The target is archaeal ribonuclease P protein component 2, and the starting design is a 68-residue helical minibinder.

Target sequence: MILPSSRHKKRYIYFEVISDEKVFKDEVKKGIYDTALRFLGEDGFSKAGIQIVNDNIIRVDSQYKDTMIAVLSLVRRIGEKQIVINTLKTSGSIKKLAKNEVLKKDGKRFSQ

Starting design: QLEFFIEVLEEFKNFKPSLKKHVVENGKKLINLVKNLQIFSPKELEIIKKVMEEVFEEIEEELEELQQ

Predicted starting complex, target first:
């Protein structure tokens, strides 16, 4: 089904961080935000609606999905540690992303 | 914006060999995204393309040598 365009729809981006050294999740978050700000500027950054939902999922306004994937590709180091951030999947639904990554919670049910 | 983008591309040449394969894969996606997003002018895109070709050709040659 093709949905009408929606300026307020969100997109979720599932990513991985590749590094030869241990990189802390808070540092990765800061690096992502710093890179996004530098690439988009303050106005674009504000409009993108960036929210890091957990260690591996980012939510953005839907019209900024591809822009955010570009931002992730531009993150190249955290401090002196080299990293690569790779986008694995995008979706309008966080539940669809969870199918590829098992979320451990009380009461999780078997999906069909 | 252009200066930051070029700075990142040039830094890819200095990545550890273990990461360079991932850098090339990500770089190819990045170029396609940037072309489609129309963030840069046609003149800026020409500069980016030239830099990318030089950087990735160098990395790919290094990766081929490491597979020996």
């Amino acid at each position: 089904m093709i949905l009408p365009s929606s300026r307020h729809k969100k997109r979720y981006i599932y990513f991985e961080v590749i590094s030869d050294e241990k990189v802390f999740k808070d540092e990765v978050k800061k690096g992502i935000y710093d890179t996004a700000l530098r690439f988009l500027g303050e106005d674009g950054f504000s409009k993108a609606g960036i929210q890091i939902v957990n260690d591996n999922i980012i939510r953005v306004d839907s019209q900024y999905k591809d822009t955010m994937i570009a931002v992730l590709s531009l993150v190249r180091r955290i401090g002196e540690k080299q990293i690569v951030i790779n986008t694995l999947k995008t979706s309008g639904s966080i539940k669809k992303l969870a199918k590829n990554e098992v979320l451990k919670k009380d009461g999780k049910r078997f999906s069909q | 914006q252009l200066e930051f983008f070029i700075e990142v591309l040039e830094e890819f040449k200095n990545f550890k060999p273990s990461l360079k394969k991932h850098v090339v894969e990500n770089g190819k996606k990045l170029i396609n995204l940037v072309k489609n997003l129309q963030i840069f002018s046609p003149k800026e895109l020409e500069i980016i393309k030239k830099v990318m070709e030089e950087v990735f050709e160098e990395i790919e040659e290094e990766l081929e040598e490491l597979q020996q």

All structures and outcomes here are computational predictions, not assay results.

The binder's first helix lays Phe4, Phe5 and Val8 against a target patch around Phe39 and Leu74. Its second helix runs from Leu19, on target Ile18 and Gln82, to Leu30, Leu33 and Leu37, on the target helix spanning Asp66 to Ser73. Each round mutates the template, the best binder so far, which is replaced only when a variant ranks higher.

## Round 1

Mutating phenylalanine 4 to tryptophan, leucine 9 to valine and phenylalanine 15 to alanine strengthens predicted binding, giving a new template. The larger Trp4 ring keeps target Thr35, Arg38 and Phe39 and also reaches Leu74. Ala15 gives up most of its predecessor's packing, and Val9 has no lasting target contact. Which mutation helps is unresolved.

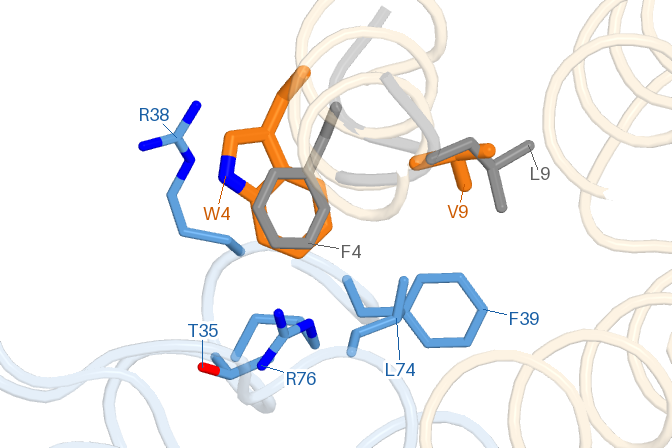
Phenylalanine 4 to tryptophan and leucine 9 to valine (old side chains gray, new orange), with target Phe39, Leu74 and Arg76 (blue). Here and below, any dashes link polar atoms that lie close in one sampled model; a bond that most other predictions lack is treated as absent in the text.

## Round 2

With tryptophan 4 to phenylalanine, valine 24 to isoleucine, leucine 33 to isoleucine and lysine 50 to glutamate, the rank is about unchanged. Phe4 loses target Leu74 and Ile33 loses target Ala70, so neither contact appears essential. The other sites lie off the interface.

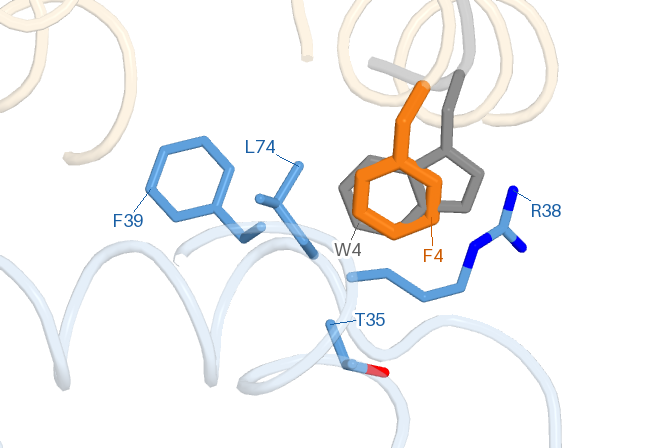
Tryptophan 4 to phenylalanine, with target Phe39 and Leu74.

## Round 3

Phenylalanine 12 to tyrosine, serine 18 to glycine, leucine 19 to lysine and leucine 30 to serine together rank far lower. No reliable binding arrangement emerges. Polar replacements for Leu19 and Leu30 plausibly undermine the second helix's hydrophobic packing.

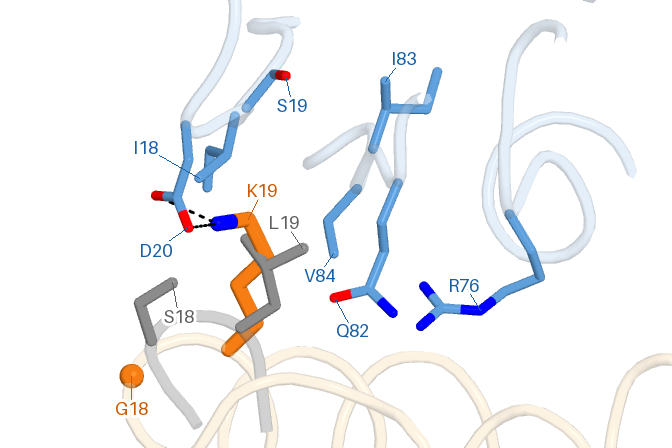
Leucine 19 to lysine and serine 18 to glycine, with target Ile18, Asp20 and Val84.

## Round 4

After leucine 19 to glycine and leucine 33 to phenylalanine, predicted binding is much weaker. Phe33 retains its partners, but Gly19, lacking a side chain, only grazes target Ile18 and Val84. Nearby backbone hydrogen bonds to target Gln82 also vanish, suggesting that Leu19 steadies this region.

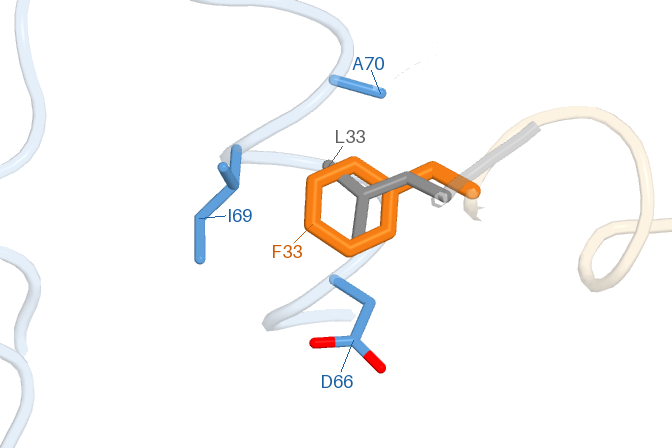
Leucine 33 to phenylalanine, with target Asp66, Ile69 and Ala70.

## Round 5

The variant with phenylalanine 5 to serine, glutamate 11 to proline, leucine 19 to tyrosine and leucine 37 to glutamine scores far below the template. Tyr19 and Gln37 gain hydrogen bonds, but Ser5 abandons target Phe39 and Leu74, Pro11 loses the salt bridge to target Arg77, and the binder shifts. Proline may also distort the first helix.

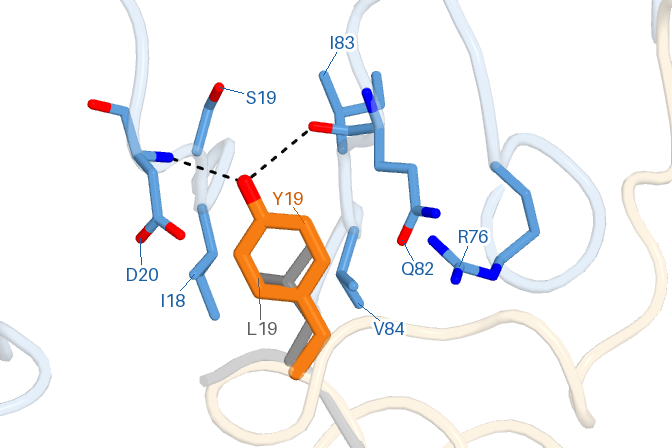
Leucine 19 to tyrosine, with target Ile18, Asp20 and Gln82.

## Round 6

Combining phenylalanine 5 to leucine, phenylalanine 12 to leucine, asparagine 26 to histidine and valine 34 to proline ranks much lower. Both leucines keep their contacts, while His26 trades a hydrogen bond to target Ile85 for others. Pro34 may kink the second helix, since neighbouring Leu33 loses target Asp66 and Ile69.

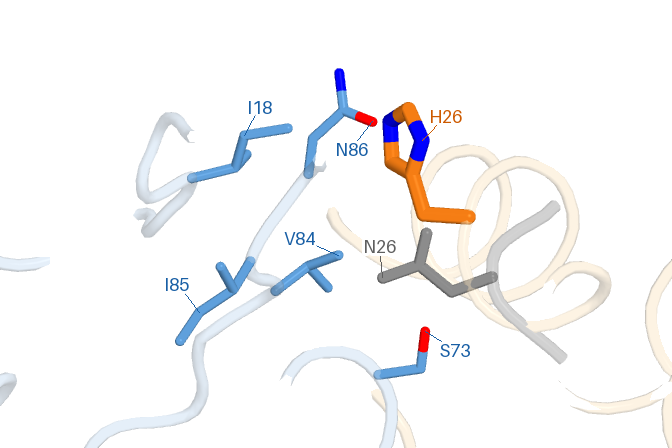
Asparagine 26 to histidine, with target Ser73, Ile85 and Asn86.

## Round 7

Asparagine 14 to serine, alanine 15 to leucine, leucine 30 to valine and leucine 37 to tyrosine greatly weaken predicted binding. Ser14 preserves a backbone hydrogen bond to target Gln82, and Leu15 packs there. However, the shorter Val30 scarcely reaches target Ala70 and Ser73, and Tyr37 loses target Thr67, probably loosening the second helix's fit.

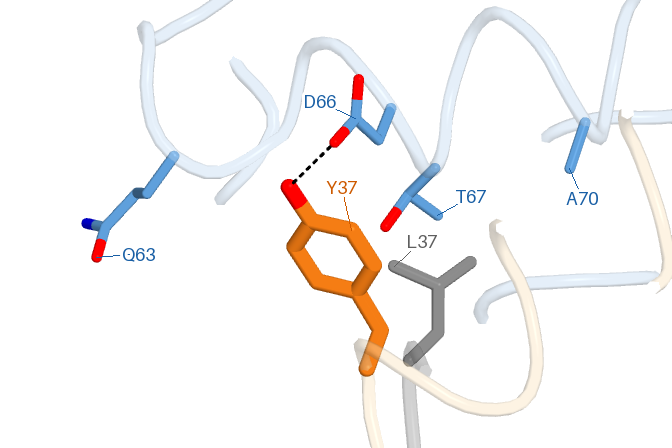
Leucine 37 to tyrosine, with target Asp66 and Thr67.

## Round 8

With tryptophan 4 to tyrosine, lysine 16 to glycine and leucine 37 to proline, the design falls far below the template. Tyr4 loses target Thr35 and Leu74, Gly16 forfeits the salt bridge to target Glu21, and Pro37 leaves target Asp66 and Thr67. The cost may be shared.

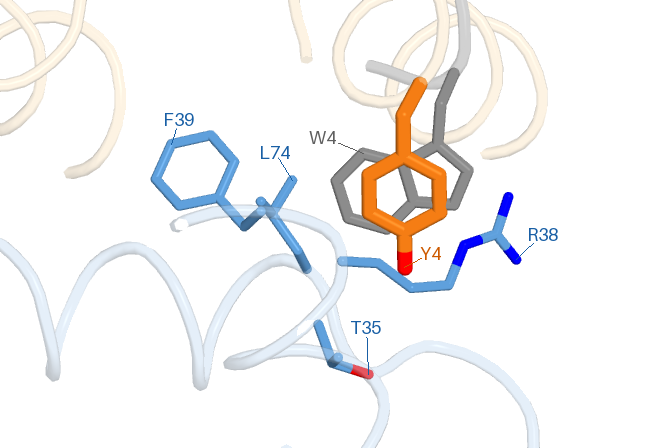
Tryptophan 4 to tyrosine, with target Thr35, Arg38 and Phe39.

## Round 9

Lysine 16 to glutamate and lysine 29 to arginine together rank higher and enter the template. Arg29 hydrogen-bonds to the backbone of target Thr87, whereas lysine bonded to Asn86. Glu16 keeps its contacts with target Gln82 but exchanges a salt bridge for like charges near target Asp20 and Glu21. The contacts do not readily explain the gain.

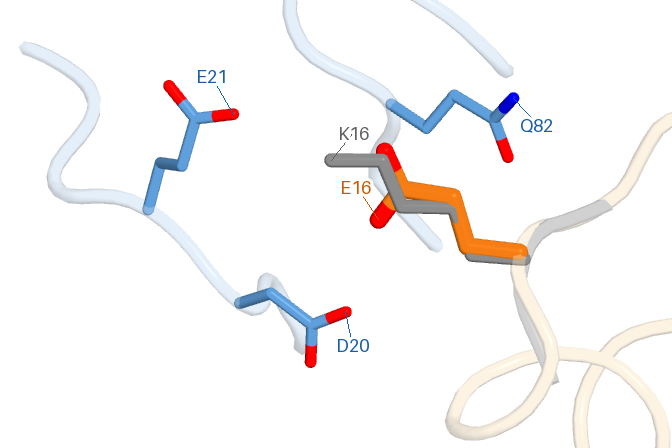
Lysine 16 to glutamate, with target Asp20, Glu21 and Gln82.

## Round 10

Predicted binding is far weaker with glutamate 16 to phenylalanine, leucine 19 to lysine and leucine 33 to methionine. Phe16 removes the like-charge pairing, and Lys19 forms a salt bridge with target Asp20. Yet Lys19 loses target Gln82 and Met33 loses target Asp66, so better charge matching apparently cannot offset the altered packing.

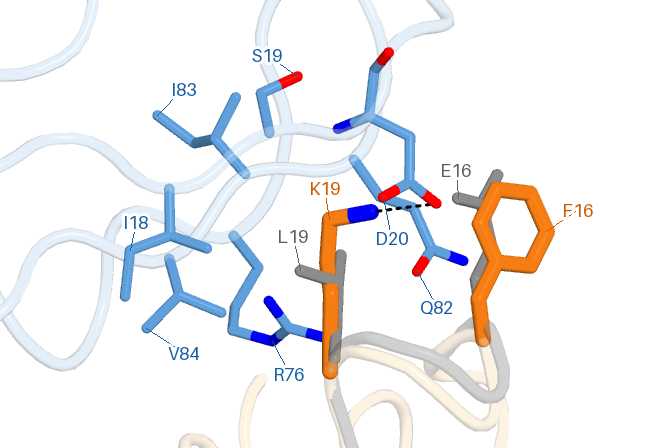
Leucine 19 to lysine and glutamate 16 to phenylalanine, with target Ile18, Asp20 and Gln82.

## Round 11

Phenylalanine 5 to tyrosine, glutamate 16 to aspartate, valine 23 to serine and leucine 30 to arginine score far below the template. The binder's placement becomes uncertain. A long, charged Arg30 seems ill suited to the largely nonpolar site at target Ala70 and Leu74.

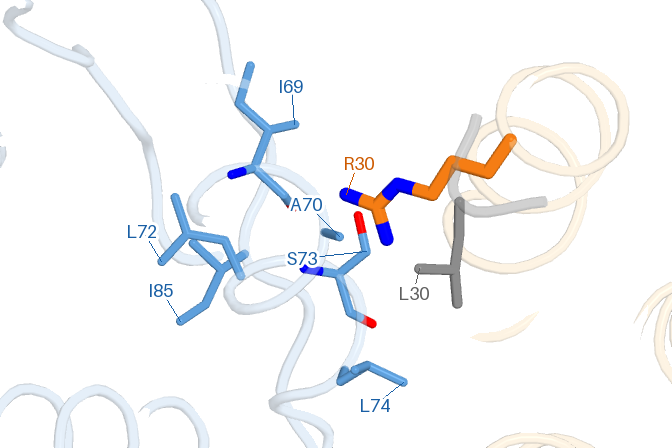
Leucine 30 to arginine, overlaid on the earlier pose, with target Ala70, Ser73 and Leu74.

## Round 12

Mutating phenylalanine 12 to leucine, valine 23 to phenylalanine, leucine 30 to valine and phenylalanine 40 to methionine lowers the rank sharply. Phe23 adds packing on target Ile83 and Val84, but Leu12 loses target Arg76, Val30 loses target Ala70, and Met40 loses target Phe39. These scattered losses likely outweigh the addition.

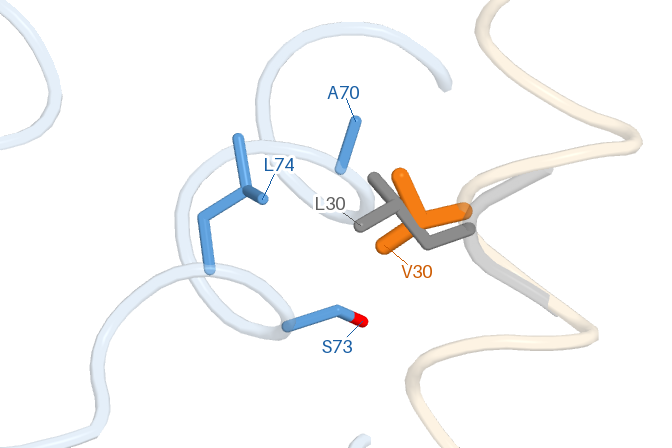
Leucine 30 to valine, with target Ala70, Ser73 and Leu74.

## Round 13

Asparagine 26 to tyrosine, arginine 29 to tyrosine and leucine 30 to serine leave predicted binding much weaker. Tyr26 spreads along the target strand, while Tyr29 swaps a hydrogen bond for packing on target Ile69. Ser30 hydrogen-bonds to target Ser73, probably a poor substitute for leucine's nonpolar bulk.

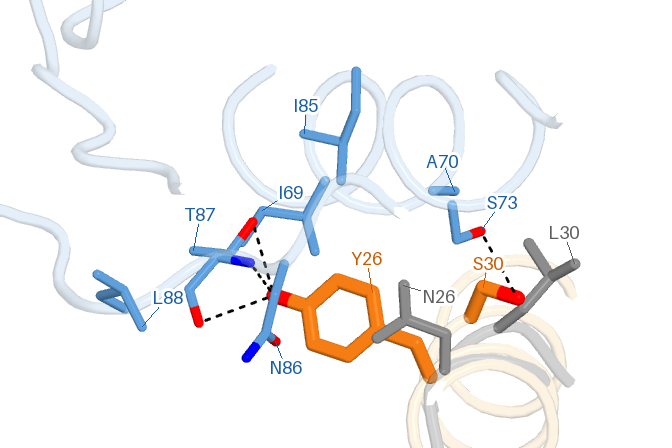
Asparagine 26 to tyrosine and leucine 30 to serine, with target Ser73, Ile85 and Thr87.

## Round 14

The pair tryptophan 4 to glutamate and phenylalanine 12 to asparagine ranks far lower. No dependable pose is found, plausibly because the first helix loses the rings that covered target Phe39 and Arg76.

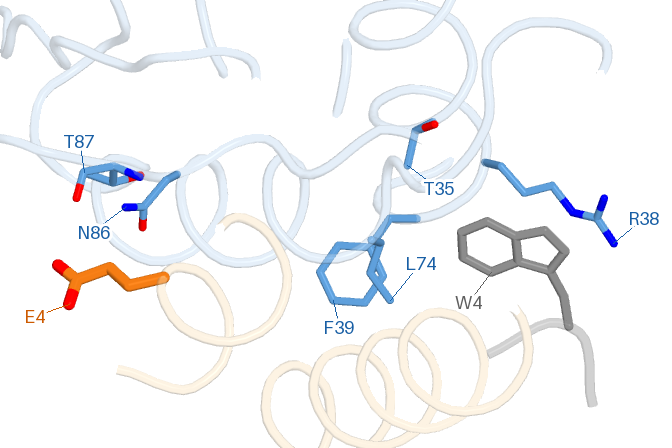
Tryptophan 4 to glutamate, overlaid on the earlier pose, with target Arg38, Phe39 and Leu74.

## Round 15

With tryptophan 4 to glutamate, leucine 30 to phenylalanine, leucine 33 to asparagine and isoleucine 39 to phenylalanine, predicted binding weakens greatly. Glu4 forms a salt bridge with target Arg38 but uncovers target Phe39, which the binder's new Phe39 also leaves. Phe30 keeps only target Ala70, and Asn33 merely brushes target Asp66. Both helices thus shed hydrophobic packing.

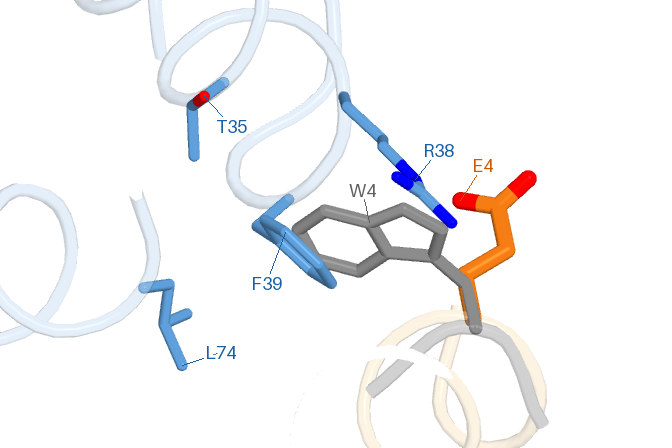
Tryptophan 4 to glutamate, with target Arg38 and Phe39.

## Round 16

Leucine 33 to isoleucine and lysine 43 to glutamate score about level with the template. Ile33 again holds target Asp66 and Ile69 without Ala70, and Glu43 lies off the interface. Position 33 appears to accept either branched hydrophobic side chain.

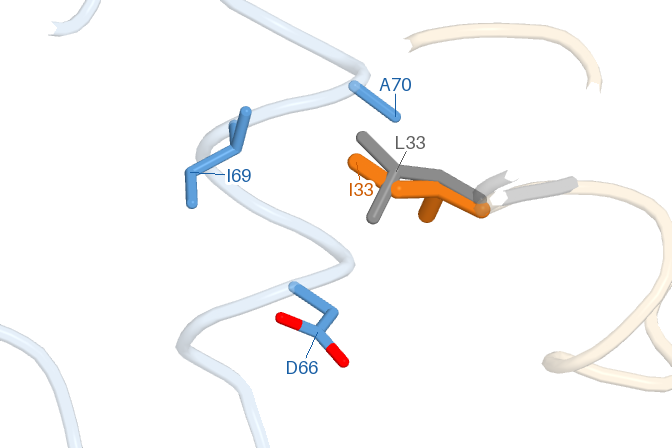
Leucine 33 to isoleucine, with target Asp66, Ile69 and Ala70.

## Round 17

Valine 23 to threonine, proline 42 to lysine, lysine 49 to glutamate and glutamine 67 to alanine score above the template and are carried forward. Threonine, shaped like valine, keeps the packing on target Arg76 and adds a hydrogen bond to it. That may explain the gain, although the other mutations, in the third helix and clear of the target, could act through the fold.

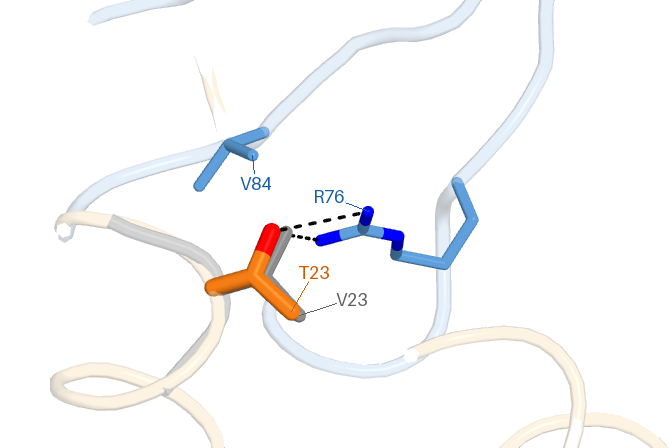
Valine 23 to threonine, with target Arg76 and Val84.

## Round 18

Alanine 15 to leucine, leucine 37 to tyrosine and phenylalanine 40 to glutamate rank much lower. Leu15 gains packing on target Arg76, but Tyr37 loses target Asp66 and Thr67, and Glu40 leaves target Phe39. This end of the interface probably loosens.

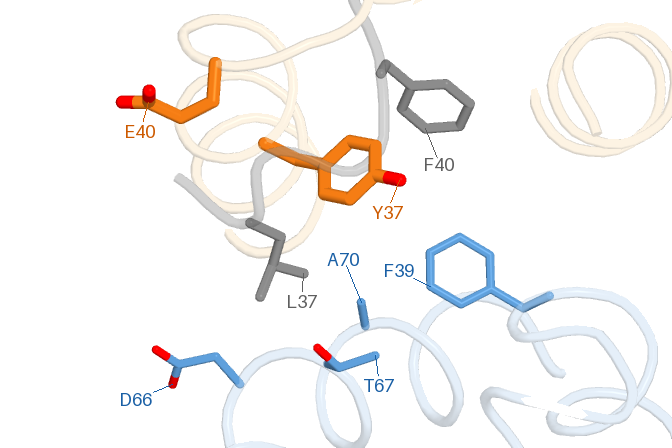
Leucine 37 to tyrosine and phenylalanine 40 to glutamate, with target Phe39, Asp66 and Thr67.

## The resulting design

The best design comes from round 17 and retains the mutations of rounds 1 and 9. It ranks far above the start, with a confidently predicted interface.

Final design: QLEWFIEVVEEFKNAEPSLKKHTVENGKRLINLVKNLQIFSKKELEIIEKVMEEVFEEIEEELEELAQ

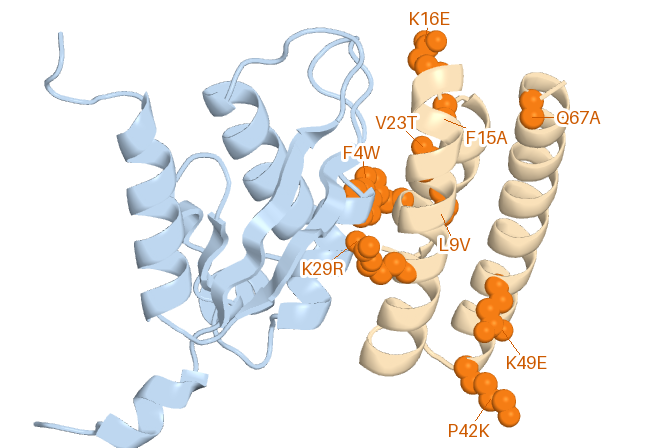
The final complex, with the target pale blue, the binder pale orange and side chains changed from the start as orange spheres.

## What the target asks of a binder

Because mutations came in groups, each preference is an inference. The predictions favor tryptophan or phenylalanine at binder position 4, with Phe5, Ile39 and Phe40, around target Phe39, and Phe12 against target Arg76. Along the second helix they favor leucine at 19 against target Ile18 and Val84, at 30 against Ala70, Ser73 and Leu74, and at 37 against Asp66 and Thr67, with leucine or isoleucine at 33. Polar groups fit where they complement this packing, as binder Thr23 does at target Arg76 and binder Asn26 at the backbone of target Ile85.

The predictions disfavor prolines within the contacting helices, smaller or bulkier replacements for leucines 19, 30 and 37, and trading hydrophobic packing for a hydrogen bond or salt bridge.